Scientist: The target is an acetyltransferase from Pseudomonadota, with this sequence: MSDMSLDLRRSPAQLDDACLDGLADVLFGCVSGGASVSFVEPFTREDARRFFEQKVAPSVASGDSDLLLAVVEGRIAGTVQLACDTPPNQPHRADVRKLLVHPNFRRRGIAEALMREVERLAHERGRSLITLDTREGDSAEQLYLKLGYQILGRIPAYANHPQSGEPEGCTFFYKVLASPGS

The starting minibinder is: SNFDDFLASLEGFSDAFRRRFLEALLDLLQELLEAVRENRGLSAEQRAEAERAIRDIMAAFEEELAQMQ

A model of the two together, with the target as the first chain:
Amino acid sequence: MSDMSLDLRRSPAQLDDACLDGLADVLFGCVSGGASVSFVEPFTREDARRFFEQKVAPSVASGDSDLLLAVVEGRIAGTVQLACDTPPNQPHRADVRKLLVHPNFRRRGIAEALMREVERLAHERGRSLITLDTREGDSAEQLYLKLGYQILGRIPAYANHPQSGEPEGCTFFYKVLASPGS
Amino acid sequence: SNFDDFLASLEGFSDAFRRRFLEALLDLLQELLEAVRENRGLSAEQRAEAERAIRDIMAAFEEELAQMQ
Repeated sequence: MSDMSLDLRRSPAQLDDACLDGLADVLFGCVSGGASVSFVEPFTREDARRFFEQKVAPSVASGDSDLLLAVVEGRIAGTVQLACDTPPNQPHRADVRKLLVHPNFRRRGIAEALMREVERLAHERGRSLITLDTREGDSAEQLYLKLGYQILGRIPAYANHPQSGEPEGCTFFYKVLASPGS
Repeated sequence: SNFDDFLASLEGFSDAFRRRFLEALLDLLQELLEAVRENRGLSAEQRAEAERAIRDIMAAFEEELAQMQ
């Protein structure tokens, strides 16, 4: 199978309608499948578009966050954000948020490719400490462990399940990108 | 333990670098504590359990910072 169709892109500062619609499809698909992404049902495609338009796009435009896109055959198949909106005394830390792969594009290594690119971006931005979280027991935990992330801790009842609304635990991860001697 | 693994990951870094990382993670844990306090979907028992988990992690970090003095 050729991997030439996977194209990793950094979004432009201004997200156009086609990009917003594609991102909305990814998020809506993930939430409908029960992914732990800080949303609960009922959650519409319009809600997903509004999230990117009102929360993500301004942060990208201001330079507070970077948005990465995985494009397959002209379609947005996945995304991840590098949030550099950390407090002024933490210019070395960034948060990785909303790693999403549309259910129709899973098991193609897209999540791993996005994470490796977001780490390169963090390095480029001078961010030597990455933090992130996911639902306890989510398959993404294995991906983060494979990529060398370490568990900071597990926090019970931190977030609500998107389908049931019941509180569930979250696992918080970190990774140090700097070499010793820094 | 997760905290011991964290300390091992910082082996070889300067004290200034290690302090900066510990302080950044403490500030993050404080943000998580506030998020739990504001989550109206939690019962009092669930909120207390989450707060305790966060504070236990913070205490380990605070102890390490104190030992670096």

Colleague: Every structure and outcome here is a computed prediction, with nothing measured in a lab.

Scientist: What does tyrosine in place of Phe6, in the binder's first helix, do?

Colleague: Phe6 rests against the target's Tyr174. Predicted affinity is about the same, so the starting design remains the current lead. Tyrosine keeps that contact, and its hydroxyl seems to add little.

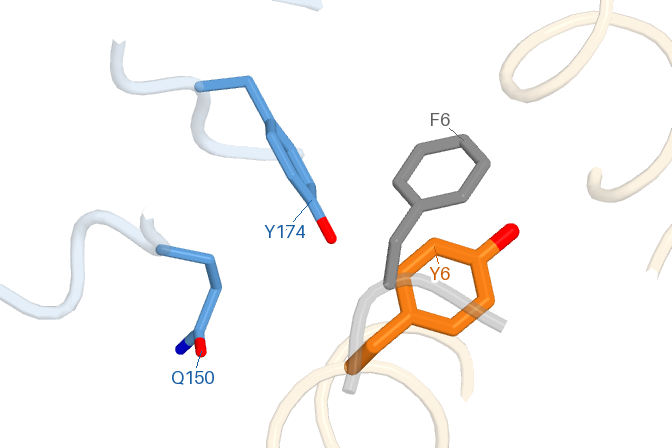
Tyrosine (orange) in place of the binder's Phe6 (gray), with target residues Gln150 and Tyr174 (blue). The close-ups each come from a single predicted structure, whose polar contacts are dashed; some don't hold up in repeat predictions, and the text doesn't count them.

Scientist: And threonine in place of Leu28, where the second helix meets the target's Thr131?

Colleague: Predicted affinity is lower, and the substitution is dropped. The mutant cannot be placed reliably on the target. Threonine is shorter, more polar and less suited to helices, any of which could matter.

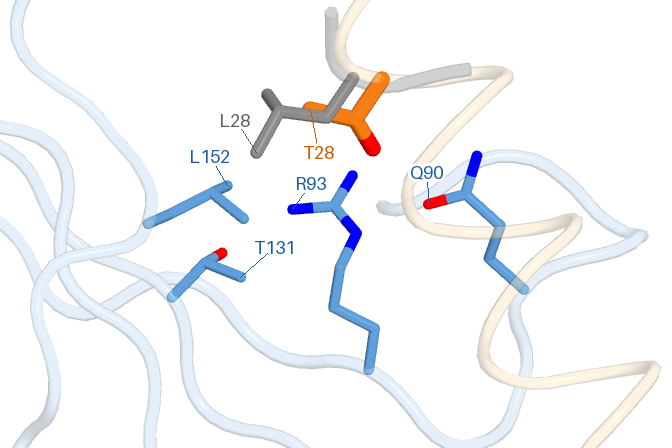
Threonine in place of Leu28, with target residues Gln90, Arg93, Thr131 and Leu152.

Scientist: Glu11, in the binder's first loop, only grazes the target's Pro180. What about leucine in its place?

Colleague: Predicted affinity hardly moves, so glutamate stays. Leucine finds no lasting partner. The binder's Gly12 loses its backbone hydrogen bond to target Gly181, and its Phe13 leaves target Ala178 and Ser179, apparently at little cost.

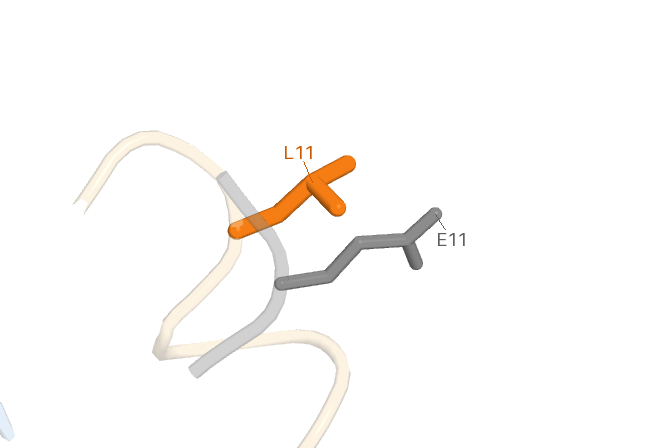
Leucine in place of Glu11, with no target residue near enough to show.

Scientist: What about asparagine in place of Asp5, in the first helix?

Colleague: Asp5 brushes the target's Gln150 and Tyr174. Predicted affinity is higher, making this mutant the current lead. Asparagine only skims Gln150, and the bond from binder Gly12 to target Gly181 is lost, so the contacts don't explain the gain.

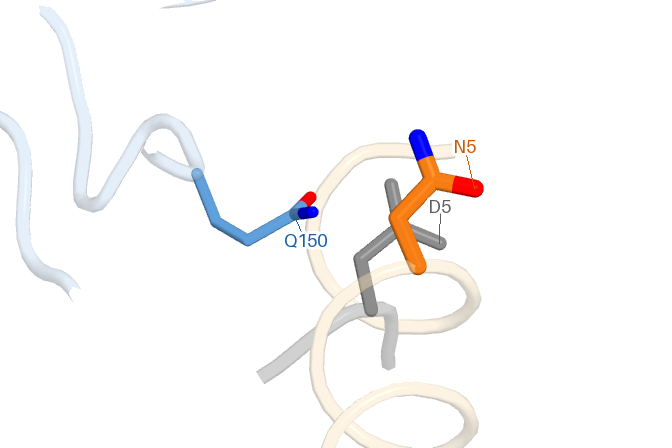
Asparagine in place of Asp5, with target residue Gln150.

Scientist: The next mutant has isoleucine in place of Val36 and tryptophan in place of Gln46. How does it fare?

Colleague: Val36, in the second helix, touches target Tyr158, and Gln46, in the third, touches target Ala157. Predicted affinity is much lower, and neither is kept. No dependable arrangement of the complex emerges. Added bulk may be responsible, but the substitutions can't be judged separately.

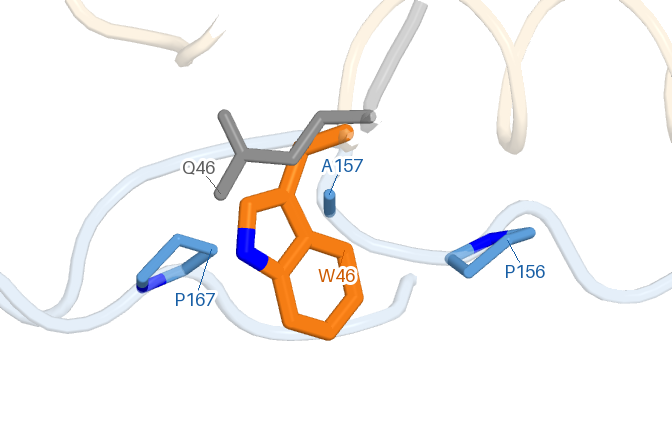
Tryptophan in place of Gln46, with target residues Pro156, Ala157 and Pro167.

Scientist: And methionine in place of Leu25, in the second helix?

Colleague: Leu25 lies against the target's Leu129, Leu152 and Tyr174. This mutant has higher predicted affinity and becomes the current lead. Methionine keeps those partners and reaches target Thr131, so its flexible chain probably fits this largely nonpolar patch better. That is despite binder Gln46 and Ile57 losing touch with target Ala157 and Gly153, respectively.

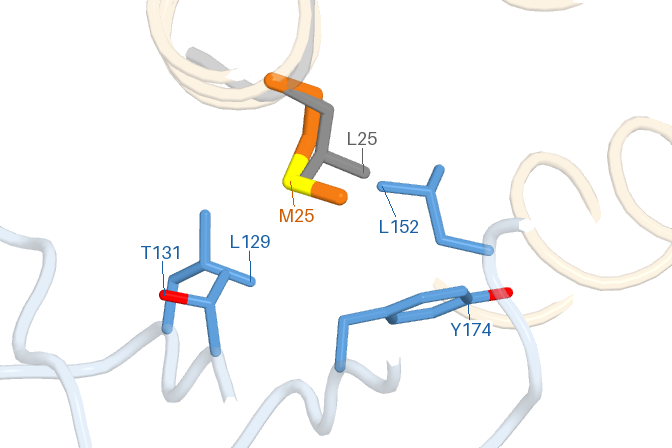
Methionine in place of Leu25, with target residues Leu129, Thr131, Leu152 and Tyr174.

Scientist: In the current lead, Asn5 lightly touches target Gln150 and Tyr174. What happens with arginine in its place?

Colleague: Predicted affinity is far lower, so asparagine stays. Arginine makes the same faint contacts, and binder Gln46 regains target Ala157, which leaves the drop unexplained. Since asparagine beats both aspartate and arginine, the position may prefer a neutral residue.

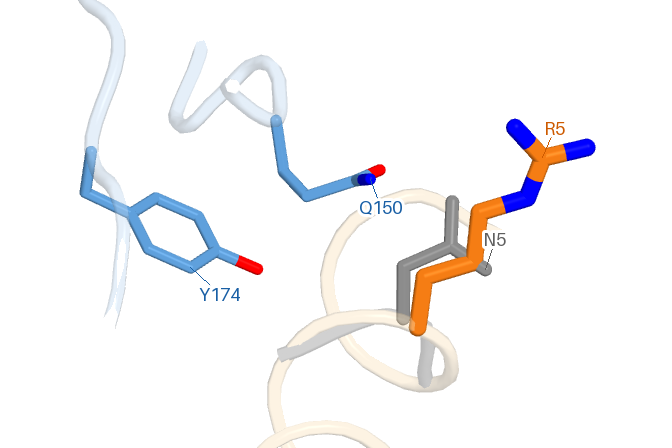
Arginine in place of Asn5, with target residues Gln150 and Tyr174.

Scientist: How about histidine in place of Ala24, where the second helix touches target Gln90?

Colleague: That gives much lower predicted affinity and is set aside. The binder's placement becomes uncertain. My inference is that the helix sits too close to the target there to admit a ring.

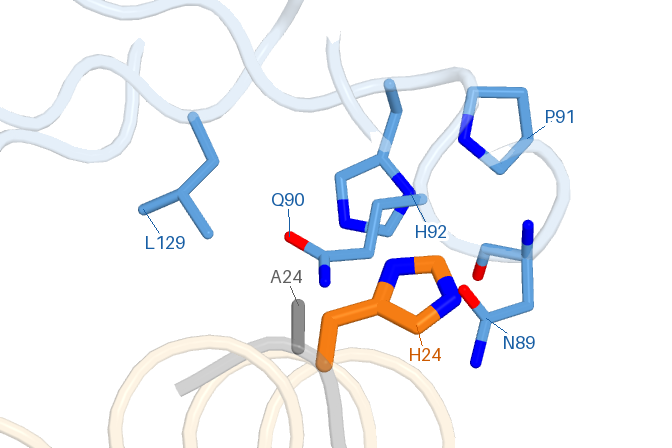
Histidine in place of Ala24, with target residues Asn89, Gln90, Pro91, His92 and Leu129.

Scientist: And phenylalanine in place of Leu32, further along that helix?

Colleague: Leu32 nestles among the target's Ile155, Tyr158 and Phe172. Predicted affinity is essentially unchanged, so leucine remains. The ring has the same partners. Binder Asn2 gains target Leu152 and binder Leu28 gains target Arg93, while binder Phe21 loses target Ser128 and Leu129. These shifts may cancel out.

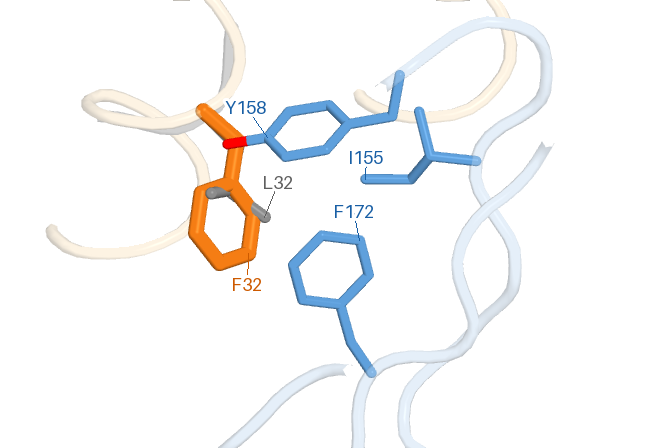
Phenylalanine in place of Leu32, with target residues Ile155, Tyr158 and Phe172.

Scientist: What about tryptophan in place of Gly12, the loop residue that skims target Pro180 and Gly181?

Colleague: Predicted affinity is far lower, and glycine is retained. There is no trustworthy bound structure to inspect. The loop may need glycine's backbone freedom, or lack room for so large a side chain.

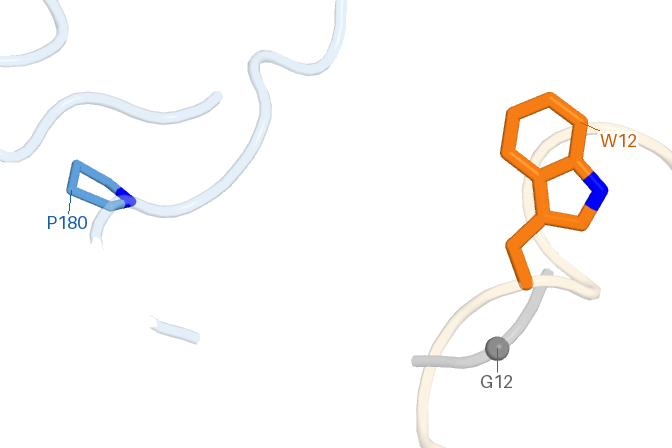
Tryptophan in place of Gly12, with target residue Pro180.

Scientist: Asn2, at the start of the first helix, leans on target Ile151. What does phenylalanine in its place do?

Colleague: It leaves predicted affinity about level and isn't carried forward. The ring covers target Ile151, Leu152 and Gly153, and binder Phe13 picks up target Ser182. Broader contact at this spot apparently isn't enough.

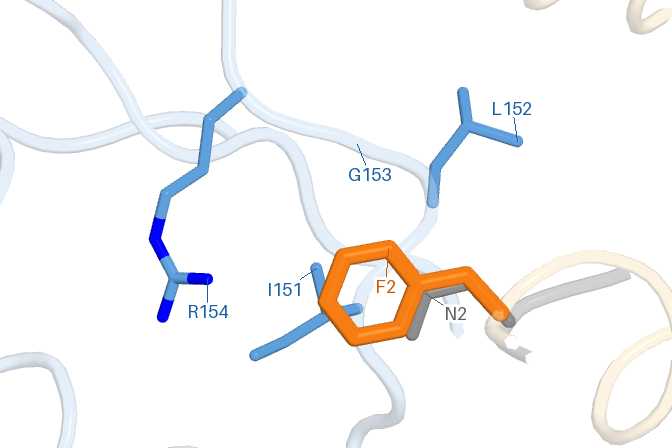
Phenylalanine in place of Asn2, with target residues Ile151, Leu152, Gly153 and Arg154.

Scientist: And phenylalanine in place of Leu28, which still rests on target Thr131?

Colleague: Predicted affinity is higher, and this becomes the current lead. The ring spans the target's Arg93, Thr131, Leu152 and Phe172. Nearby, binder Asp27 gains a hydrogen bond to target Asn89, and binder Glu31 a salt bridge with Arg93. A broad ring probably fills space over these strands that leucine and threonine leave empty.

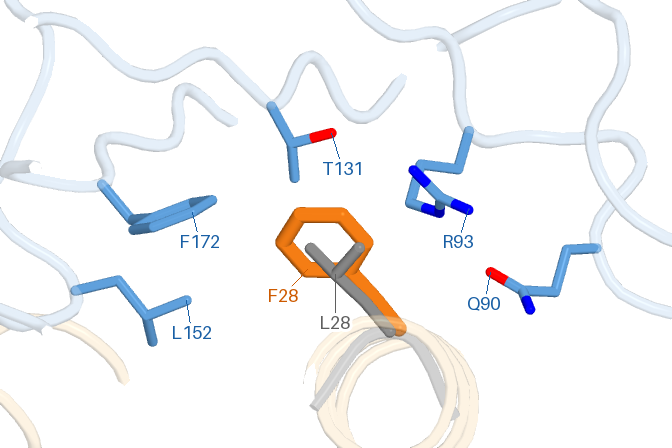
Phenylalanine in place of Leu28, with target residues Gln90, Arg93, Thr131, Leu152 and Phe172.

Scientist: What about tyrosine in place of Asn2 together with tyrosine in place of Phe28?

Colleague: Beforehand, Asn2 touches target Ile151, and Phe28 has the partners just described. The double mutant has higher predicted affinity and takes over as the current lead. Tyr28 keeps the same partners, while Tyr2 covers target Ile151, Leu152 and Gly153 and hydrogen bonds to target Arg154. Binder Phe13 and Phe17 also reach target Ser182. Either substitution, or both, could account for the gain.

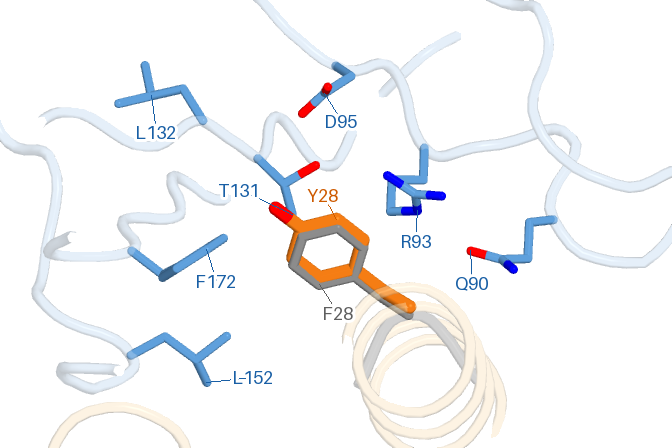
Tyrosine in place of Phe28, with target residues including Arg93, Asp95, Thr131, Leu152 and Phe172.

Scientist: Then what does phenylalanine in place of Tyr2 do, given that bond to target Arg154?

Colleague: Predicted affinity is about the same, and tyrosine stays. The ring contacts persist, while the hydrogen bond disappears, as does binder Phe13's contact with target Ser182. Neither therefore seems to contribute much.

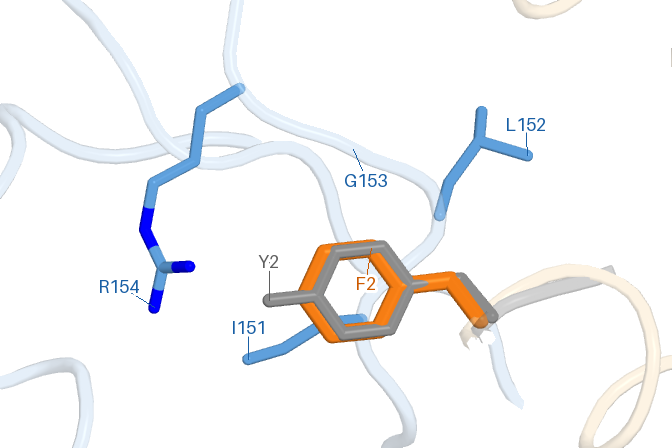
Phenylalanine in place of Tyr2, with target residues Ile151, Leu152, Gly153 and Arg154.

Scientist: How about aspartate in place of Glu11 with phenylalanine in place of Val36?

Colleague: Glu11 grazes target Pro180, and Val36 sits against target Tyr158. Predicted affinity is much lower, so both are dropped. The new residues keep those contacts, but binder Leu32 and Ala35 lose Tyr158. The larger ring might wedge the helix away, though its effect isn't isolated.

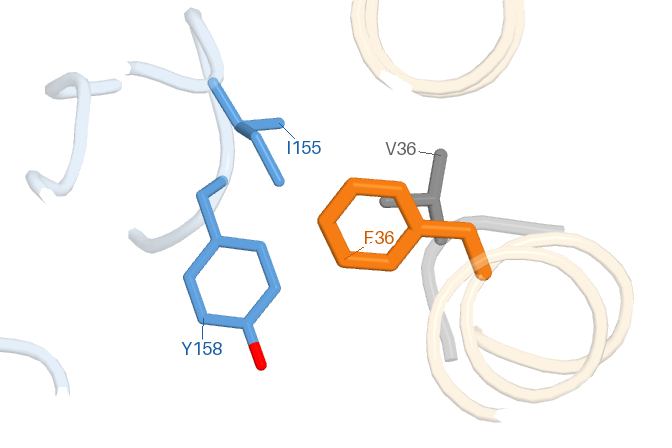
Phenylalanine in place of Val36, with target residues Ile155 and Tyr158.

Scientist: And tryptophan in place of Leu29, a second-helix residue that just reaches target Leu152?

Colleague: This mutant's predicted affinity is far lower, leaving the current lead unchanged. Tryptophan presses on target Leu152, Ile155 and Phe172, but the binder's Met25, Ala35 and Ile57 lose the target's Tyr174, Tyr158 and Leu152, respectively. It probably makes room by disturbing the surrounding fit.

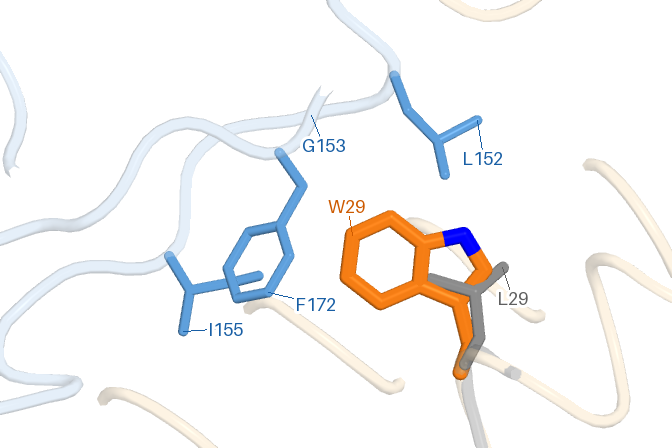
Tryptophan in place of Leu29, with target residues Leu152, Gly153, Ile155 and Phe172.

Scientist: What about valine in place of Glu49, where the third helix meets target Pro156?

Colleague: There is little difference in predicted affinity, so glutamate is kept. Valine also touches Pro156, suggesting that the charge isn't needed. Binder Phe13 loses target Val176, and both it and binder Phe17 lose target Ser182.

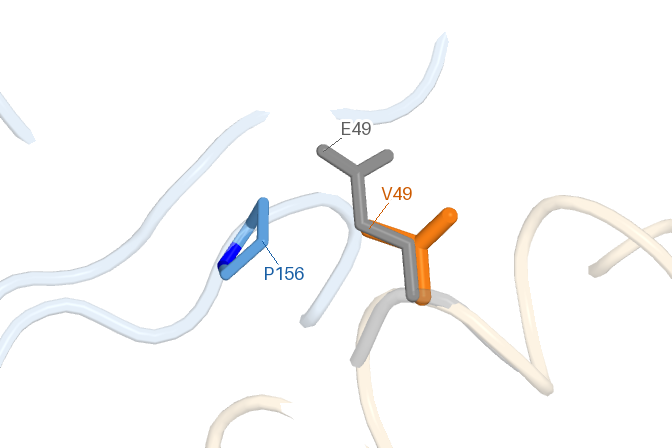
Valine in place of Glu49, with target residue Pro156.

Scientist: Which design comes out best overall?

Colleague: The one carrying Tyr2, Asn5, Met25 and Tyr28. Its predicted affinity is much higher than the starting design's, and its interface is modelled with confidence. Its sequence is: SYFDNFLASLEGFSDAFRRRFLEAMLDYLQELLEAVRENRGLSAEQRAEAERAIRDIMAAFEEELAQMQ

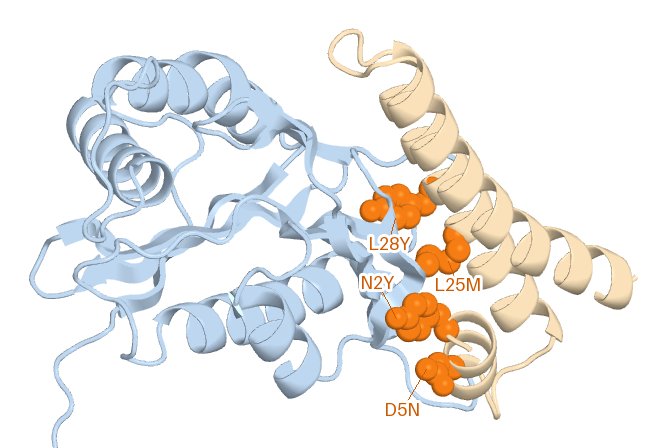
The whole final complex, with the target in pale blue, the binder in pale orange and the side chains that differ from the start as orange spheres.

Scientist: So what does this target want from a binder?

Colleague: The predictions favor a helix laying largely nonpolar side chains across the target's strands. That means flexible methionine at binder position 25, against target Leu129, Thr131, Leu152 and Tyr174, and an aromatic ring at 28, reaching target Arg93 and Phe172. Around them, the binder's Phe6, Phe13, Phe17, Phe21 and Leu32 extend the nonpolar surface, while its Asp27 and Glu31 make polar links to target Asn89, Gln90 and Arg93.

At the binder's edge, they favor neutral asparagine at 5 and accept either tyrosine or phenylalanine at 2. Positions 6, 11, 32 and 49 each tolerate a substitution without benefit.

They argue against threonine at 28, arginine at 5, and large rings in place of Gly12, Ala24 or Leu29. Enlarging Val36 is suspect too, though that evidence comes only from double mutants. Extra bulk seems to be favored where it fills open space and leaves the main neighboring contacts intact.